The target is a DUF3574 domain-containing protein from Fictibacillus macauensis ZFHKF-1: MGQFKTGVTQGFNFTTGTNYRITVGINDGDTNCQPIPTAQALAYIERVCSVTFPNGYTVLESVTGYTDRRTGRPYVQTSFVIIVLNTTEAEVLECVSLYSQRFNQRILVERTRVDYTYYK

The starting binder is a nanobody, numbered sequentially along its chain: QVQLVESGGGLVQPRGSLRLSCAASGFTSDDYRISWYRQAPGKEREMVSTIFAFTDYTNYSDSVKGRFTISRDNAKNTVYLHMNSLKPEDTAVYYCNARTPGASPWGQGTQVTVSS

Folding the sequences together gives this model.
């Protein structure tokens, strides 16, 4: 942020890009139990991200829940949200394929067009 | 310092086969991913295939799936691209790229030319 001019506020200089948000629960998709300790799951998630997304990534620990429509039973699990900007669909597919394999879990992938900038 | 050297390019007839090598040095752990890319004249560089050092995952672009196979030899720190059923549209400079937590080096490339 530079100095303000009289009557004009300096603004951001945005770039348009594509943002991916990946949500992966770490309960096993068949048993609904968590077979991998949270710290170990996070370590694997970061290991894949660190070699797949050189332009950066963000990992958030989260909780996801849903209700089984047949039984009415609620389920809650530890999850991770991975946010990646400036990547390719192919790299995201590599990442989610590895997580699907490691955690035996369906993975939510969201793609949005965003305006972004890095403020200095 | 991670360094990559490609080799194995050359001139080959259509439907022929070729094996490219990407010899890697300077890795301090198996936290890396190796990809082959290619670039034809006047075209954008495109991903061909990827392999991870620490898991069994591999992938391929649709244009090469079923014809190319990526593999690794951990004892030699070398990744191979086995190219079969080659077509004129496979003509390009082939590059390997490593991605590690600290660096993403490229090789200098090796020319593959498929002619009739």
């Amino acid at each position: 942020m530079g100095q303000f001019k009289t009557g004009v506020t300096q603004g951001f200089n945005f770039t348009t890009g594509t943002n991916y948000r990946i949500t992966v629960g770490i309960n096993d998709g068949d048993t609904n139990c968590q077979p991998i300790p949270t710290a170990q799951a996070l370590a694997y998630i970061e290991r894949v991200c660190s070699v797949t997304f050189p332009n950066g990534y963000t990992v958030l620990e989260s909780v996801t829940g849903y209700t089984d429509r047949r039984t009415g039973r609620p389920y809650v699990q530890t999850s991770f949200v991975i946010i990646v900007l400036n990547t390719t669909e192919a790299e995201v597919l590599e990442c989610v394929s590895l997580y699907s394999q490691r955690f035996n879990q369906r993975i939510l992938v969201e793609r949005t067009r965003v305006d972004y900038t890095y403020y200095k | 310092q991670v360094q990559l050297v490609e080799s194995g390019g050359g001139l080959v007839q259509p439907r022929g086969s070729l094996r490219l090598s990407c010899a890697a040095s300077g890795f301090t752990s198996d936290d890396y991913r190796i990809s082959w890319y290619r670039q034809a004249p006047g075209k954008e560089r495109e991903m061909v295939s990827t392999i991870f050092a620490f898991t069994d995952y591999t992938n391929y672009s649709d244009s090469v799936k079923g014809r190319f196979t990526i593999s690794r030899d951990n004892a030699k720190n070398t990744v191979y691209l086995h190219m079969n059923s080659l077509k004129p549209e496979d003509t390009a400079v082939y590059y390997c790229n490593a991605r590690t937590p600290g660096a993403s080096p490229w090789g200098q490339g090796t020319q593959v030319t498929v002619s009739s």

All structures and binding outcomes here are computed predictions, and none comes from an experiment.

What happens to binding in the Phe52→Tyr variant? It likely goes up. In the binder's CDR2, Phe52 rests against the target's helical residues Val51, Glu94 and Leu98. Tyrosine keeps those contacts and adds hydrogen bonds to the target's Thr52 and Glu94, although the binder's Thr50 loses its own bond to Glu94. A ring with a polar tip seems to suit this partly greasy, partly polar spot. The variant becomes the template, the best design so far, on which further substitutions are made.

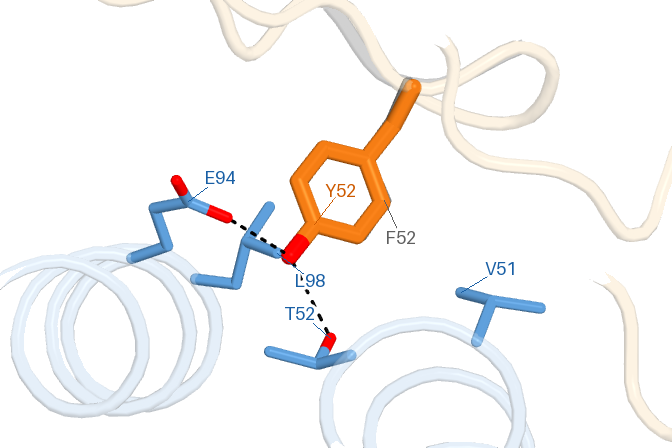
Phe52→Tyr beside target Val51, Thr52, Glu94 and Leu98, with the old side chain gray, the new one orange and target residues blue. These views use one predicted model apiece and draw its polar contacts as dashes; the discussion ignores those that don't recur across predictions.

Does Thr55→His cost us anything in binding to the target? Yes, a great deal of predicted binding is lost. Thr55 in CDR2 touches the target's Leu98, whereas the histidine variant has no reliable placement on the target. The larger, more polar ring may fit poorly beside that leucine. The template keeps threonine.

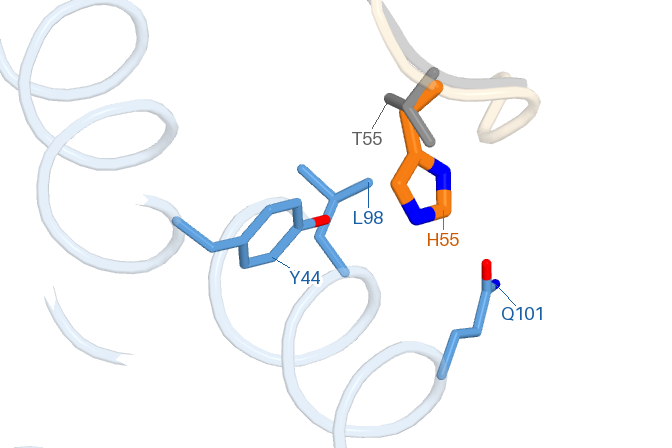
Thr55→His with target Tyr44, Leu98 and Gln101.

Does Tyr57→Arg weaken the interaction between the binder and the target? Yes, the modelled interaction weakens sharply. Tyr57 in CDR2 lies along the target's Glu94, Ser97 and Leu98. Arginine could in principle pair with the glutamate, yet no convincing complex emerges, which suggests that the broad ring is worth more here than a positive charge. Tyr57 stays.

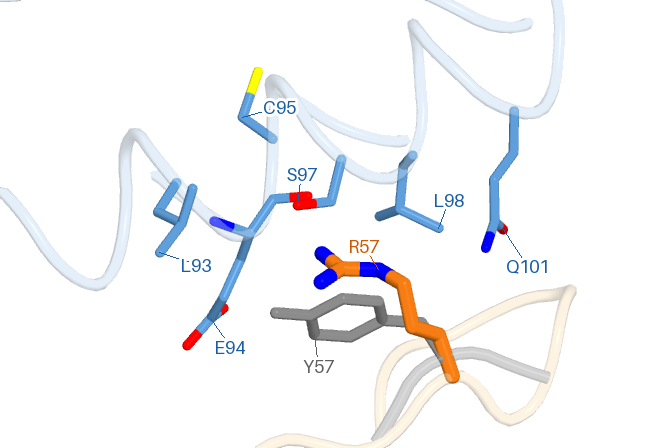
Tyr57→Arg overlaid on the template's pose, near target Glu94, Ser97 and Leu98.

Would Asn59→His strengthen how the binder grips the target? No, the predicted grip is far weaker. Asn59 in CDR2 only grazes the target's Glu94, but with histidine the binder's position becomes uncertain. So faint a contact does not explain so large a loss. The template is unchanged.

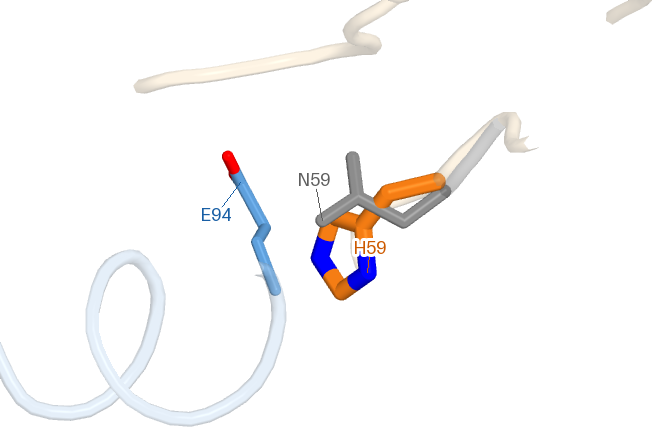
Asn59→His overlaid on the template's pose, near target Glu94.

Might Arg99→Tyr make this a weaker binder? Yes, a much weaker one is predicted. Arg99 in CDR3 leans on the target's Val51 and loop residue Pro54, hydrogen-bonds to the backbone of its Thr52, and forms a salt bridge with its Glu91. Tyrosine cannot supply that salt bridge, and the variant finds no dependable binding position. Arginine is retained.

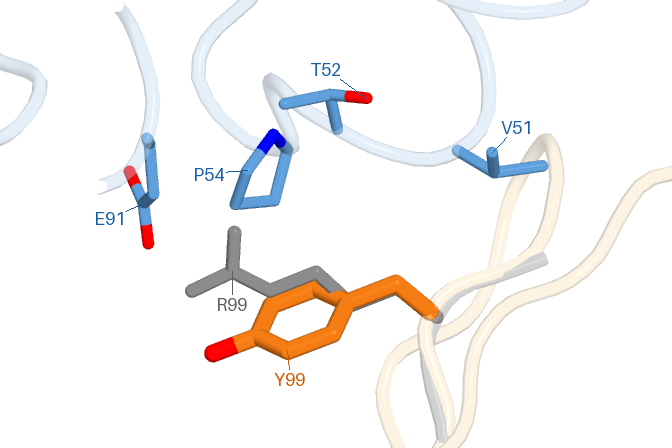
Arg99→Tyr overlaid on the template's pose, with target Val51, Thr52, Pro54 and Glu91.

What happens to binding in the Arg99→Met variant? It likely drops steeply, and the arrangement of the complex is again unresolved. Methionine is long and flexible like arginine, but offers no charge to the target's Glu91 and no side-chain hydrogen-bond donor to its Thr52 backbone. Length alone appears insufficient, and the substitution is dropped.

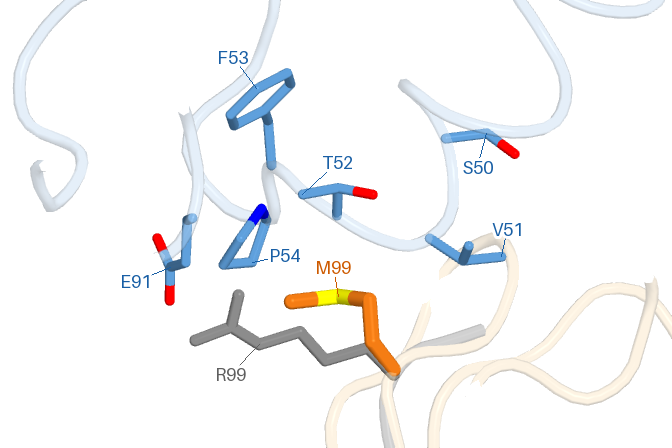
Arg99→Met overlaid on the template's pose, near target Val51, Thr52, Pro54 and Glu91.

Does Pro101→Lys cost us any binding? Yes, predicted binding declines. Pro101 in CDR3 sits against the target's Ser50 and Val51. Lysine keeps only the Ser50 contact, and the binder's Arg33 also loses touch with Val51. The compact, rigid proline may hold the loop in a shape that fits this helix, so the template keeps it.

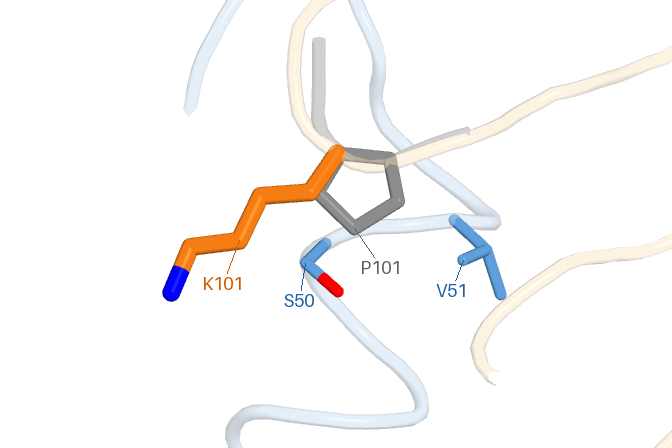
Pro101→Lys beside target Ser50 and Val51.

Does Thr100→Val weaken the interaction? No, the computed interaction is essentially unaffected. Both residues merely brush the target's Ser50 and Val51 from CDR3. Valine has nearly the shape of threonine, with a methyl in place of the hydroxyl, so that hydroxyl seems to matter little. With nothing gained, the template stays as it is.

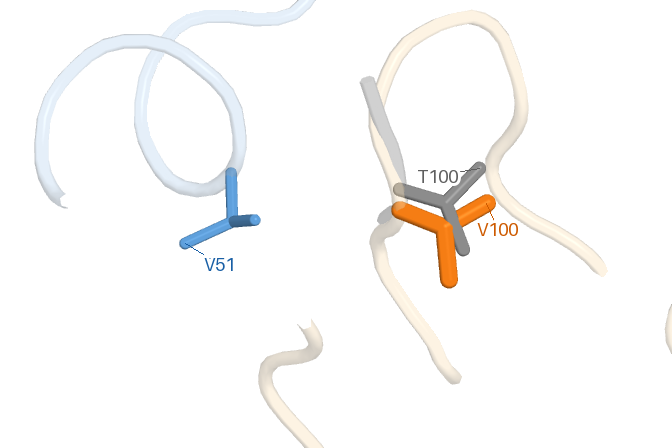
Thr100→Val beside target Val51.

Would Phe54→Leu together with Tyr57→Arg strengthen the grip? No, the predicted grip loosens greatly. These CDR2 substitutions remove both the binder's ring against the target's Arg47, Val48 and Val51 and its ring along Glu94, Ser97 and Leu98. No trustworthy complex results. Tyr57→Arg is already very damaging alone, so the effect of Leu54 cannot be read here. Neither is kept.

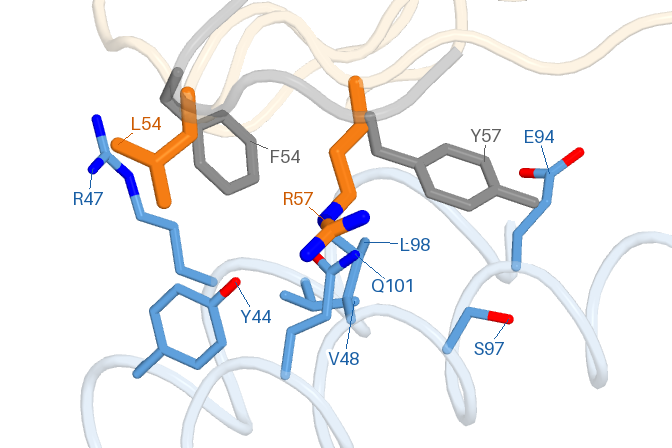
Phe54→Leu and Tyr57→Arg overlaid on the template's pose, with target Arg47, Val48, Glu94, Ser97 and Leu98.

Might Tyr32→Glu with Phe54→Tyr make this a weaker binder? Yes, far weaker in the prediction, with no settled position on the target. Tyr32 in CDR1 has only a glancing contact with the target's Val51, while Phe54 nestles against Arg47, Val48 and Val51. A new charge or a new hydroxyl could be unwelcome near these valines, but the two effects cannot be separated. Both are set aside.

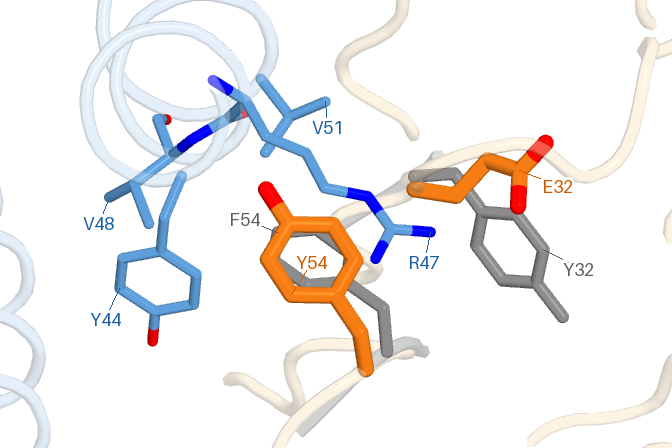
Tyr32→Glu and Phe54→Tyr overlaid on the template's pose, with target Tyr44, Arg47, Val48 and Val51.

What happens to binding in the Asp31→Ile variant? It likely falls a long way. Asp31 in CDR1 lies against the target's Arg47 and forms a salt bridge with it. Isoleucine is hydrophobic and uncharged, and the binder no longer docks convincingly, probably because that charge pairing is gone. Asp31 remains.

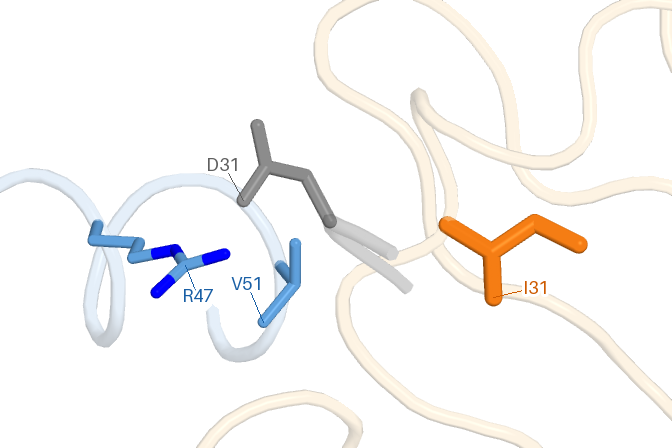
Asp31→Ile overlaid on the template's pose, near target Arg47 and Val51.

Does Tyr52→Trp with Thr100→Val cost us any binding? No, the variant gains predicted binding. Trp52 keeps tyrosine's contacts with the target's Val51, Glu94 and Leu98 and the hydrogen bond to Glu94. It gives up the bond to the target's Thr52 but reaches Val48. Val100 makes no lasting contact, and since Thr100→Val alone is neutral, the larger ring probably accounts for the gain.

Neighboring contacts shift too. The binder's Phe54 trades the target's Val51 for Tyr44, Thr55 leaves Leu98 and hydrogen-bonds to Tyr44, and Arg33 picks up a salt bridge with Glu91. Asp31 no longer lies against Arg47 but keeps its salt bridge. This variant, with both substitutions, becomes the template.

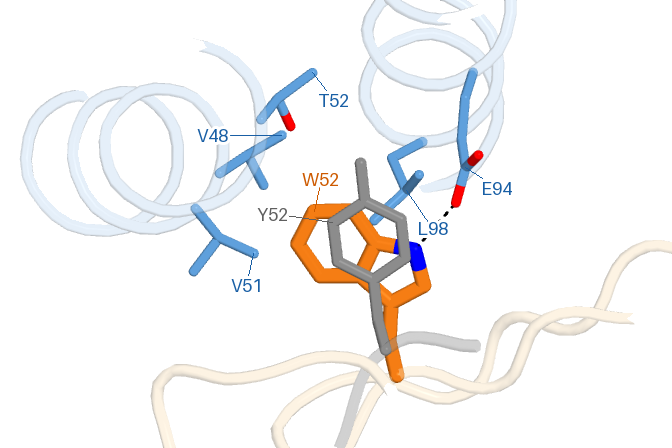
Tyr52→Trp with target Val48, Val51, Thr52, Glu94 and Leu98.

Does Trp52→Phe with Asp56→Asn weaken the interaction? Yes, the modelled interaction is far weaker. Phe52 still meets the target's Val51 and Leu98 but loses Val48 and Glu94, hydrogen bond included. Asp56 in CDR2 has a backbone hydrogen bond to the target's Gln101, whereas Asn56 has no consistent contact. The binder's Phe54 and Thr55 move from Tyr44 back to Val51 and Leu98, respectively, and Arg33 loses its salt bridge with Glu91. This fits a preference for a hydrogen-bonding ring at binder position 52, though Asn56 may share the blame. Neither is adopted.

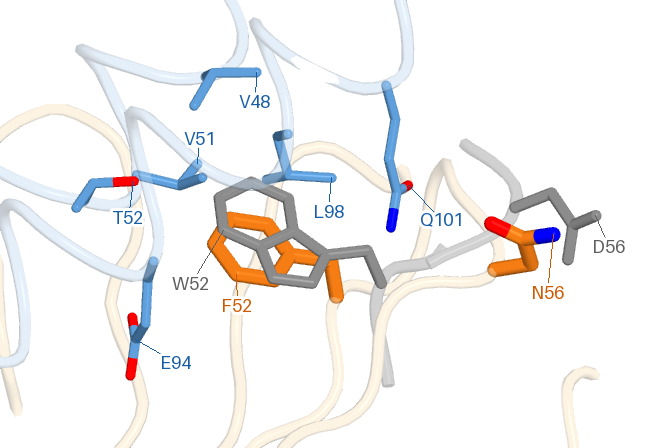
Trp52→Phe and Asp56→Asn with target Val48, Val51, Glu94, Leu98 and Gln101.

Would Arg99→Asn strengthen the grip? No, the expected grip is much weaker, and the complex cannot be modelled reliably. Asparagine can donate hydrogen bonds, but it is neutral and probably too short to span the target's Thr52 backbone, Pro54 and Glu91 as arginine does. The template keeps Arg99.

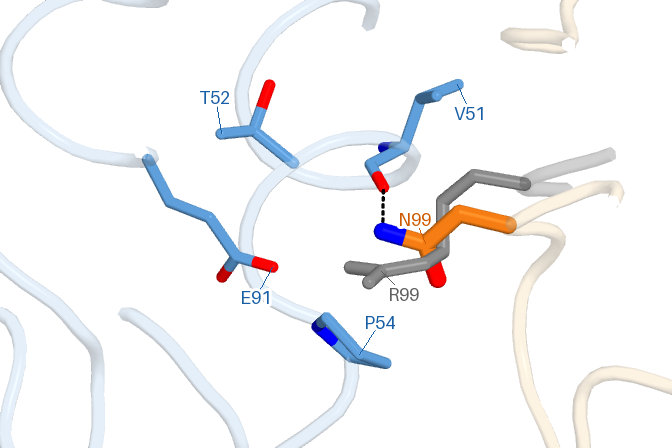
Arg99→Asn with target Val51, Thr52, Pro54 and Glu91.

Might Asp31→Tyr make this a weaker binder? Yes, a far weaker one is predicted. The salt bridge to the target's Arg47 is removed, and the binder's placement becomes doubtful. An aromatic ring can stack against arginine, but like isoleucine it seems no replacement for the negative charge. Aspartate stays.

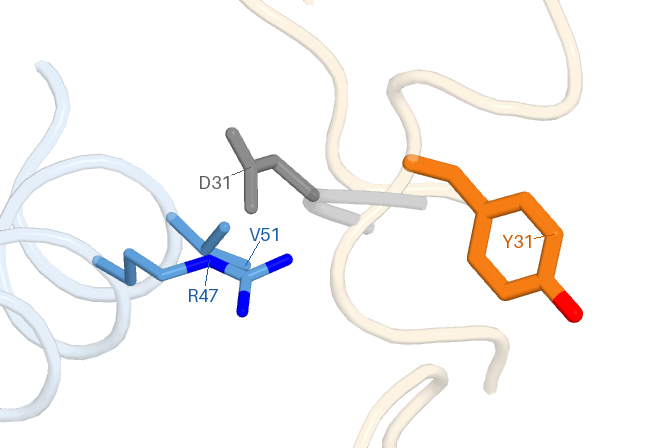
Asp31→Tyr overlaid on the template's pose, near target Arg47 and Val51.

What happens to binding in the variant with Phe54→Leu and Arg99→Leu? It likely goes down sharply, with no credible docked arrangement. The binder gives up its ring against the target's Tyr44, Arg47 and Val48, along with arginine's polar links to Thr52 and Glu91. The other uncharged replacements for Arg99 suggest that its loss could suffice, so the role of Leu54 remains open. The template is unchanged.

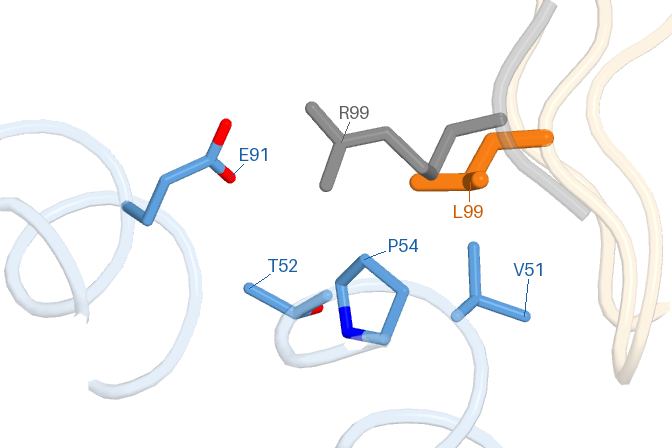
Arg99→Leu with target Val51, Thr52, Pro54 and Glu91.

Does Arg33→Tyr with Asp56→Gly cost us any binding? Yes, the predicted loss is large, and no clear binding position remains. Arg33 in CDR1 touches the target's Val51 and forms salt bridges with Glu91 and Glu94, which tyrosine cannot do. Glycine may also loosen the CDR2 backbone where it bonds to the target's Gln101. Either could be responsible, and neither is carried forward.

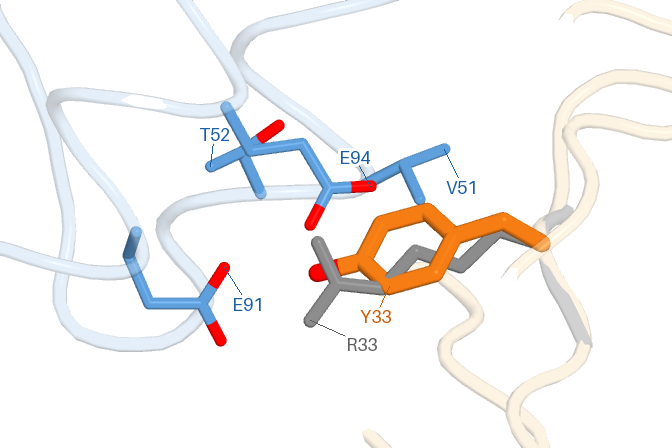
Arg33→Tyr overlaid on the template's pose, with target Val51, Thr52, Glu91 and Glu94.

Does Tyr57→Leu with Arg99→Lys weaken the interaction? Yes, the computed interaction weakens greatly. Leu57 keeps the target's Leu98 and touches Gln101, but loses Glu94 and Ser97. Lys99 preserves the salt bridge with Glu91 while losing Val51, Pro54 and the bond to the Thr52 backbone. The binder's Thr55 also loses its hydrogen bond to Tyr44. Even conservative replacements thus shed contacts, though their shares of the loss are unknown. The template keeps Tyr57 and Arg99.

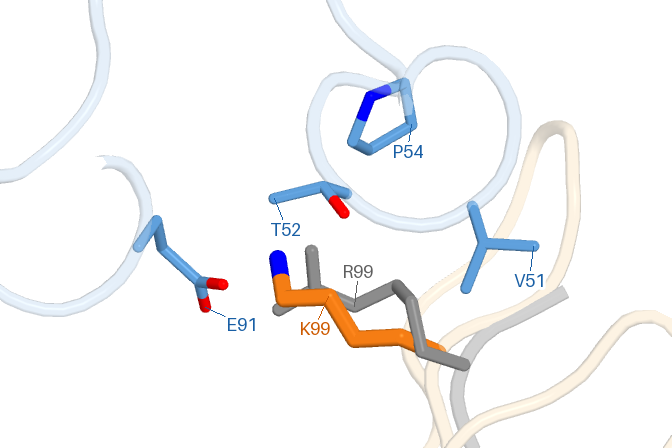
Arg99→Lys with target Val51, Thr52, Pro54 and Glu91.

Would Pro101→Tyr strengthen the grip? No, the predicted grip weakens. Proline fits against the target's Ser50 and Val51, whereas tyrosine, for all its size, makes no stable contact. As with lysine, a bigger side chain seems a poor exchange for proline's compact ring. Pro101 stays.

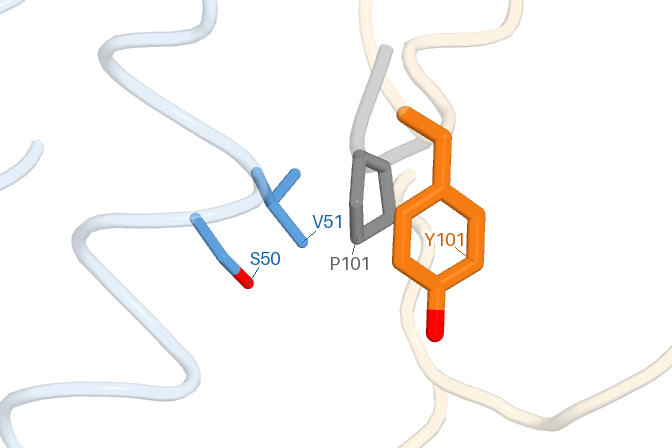
Pro101→Tyr beside target Ser50 and Val51.

The best design overall carries Phe52→Trp and Thr100→Val relative to the start. It is predicted to bind far better than the starting nanobody, with moderate confidence in the modelled interface.

Its sequence is: QVQLVESGGGLVQPRGSLRLSCAASGFTSDDYRISWYRQAPGKEREMVSTIWAFTDYTNYSDSVKGRFTISRDNAKNTVYLHMNSLKPEDTAVYYCNARVPGASPWGQGTQVTVSS

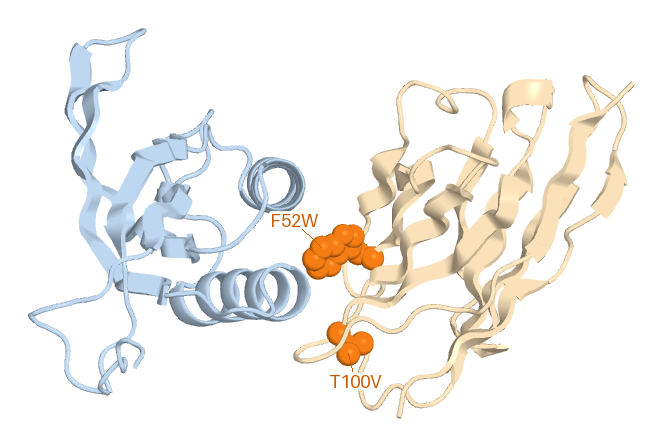
The final complex, with the target pale blue, the binder pale orange and the side chains that differ from the start as orange spheres.

The predictions favor a binder that lays aromatic rings on the target's helices and surrounds them with matching charges. Binder position 52 does best with a large ring that can donate a hydrogen bond, with tryptophan covering the target's Val48, Val51 and Leu98 and bonding to Glu94. Tyr57 lies along Glu94, Ser97 and Leu98. Phe54 covers Tyr44, Arg47 and Val48, though it is never substituted alone.

Among the charges, the models favor the binder's Asp31 opposite the target's Arg47, and Arg99 reaching both Glu91 and the Thr52 backbone. Asp30 also pairs with Arg47 but is never varied. Arg33, facing Glu91 and Glu94, and Asp56, near Gln101, look worth keeping on the weaker evidence of paired substitutions. The binder's small Thr55 and compact Pro101 suit their places, while position 100 accepts threonine or valine.

On the binder, the predictions argue against neutralizing Asp31 or Arg99, trading Tyr57 for arginine, putting histidine at 55 or 59, and replacing Pro101 with a long or bulky side chain.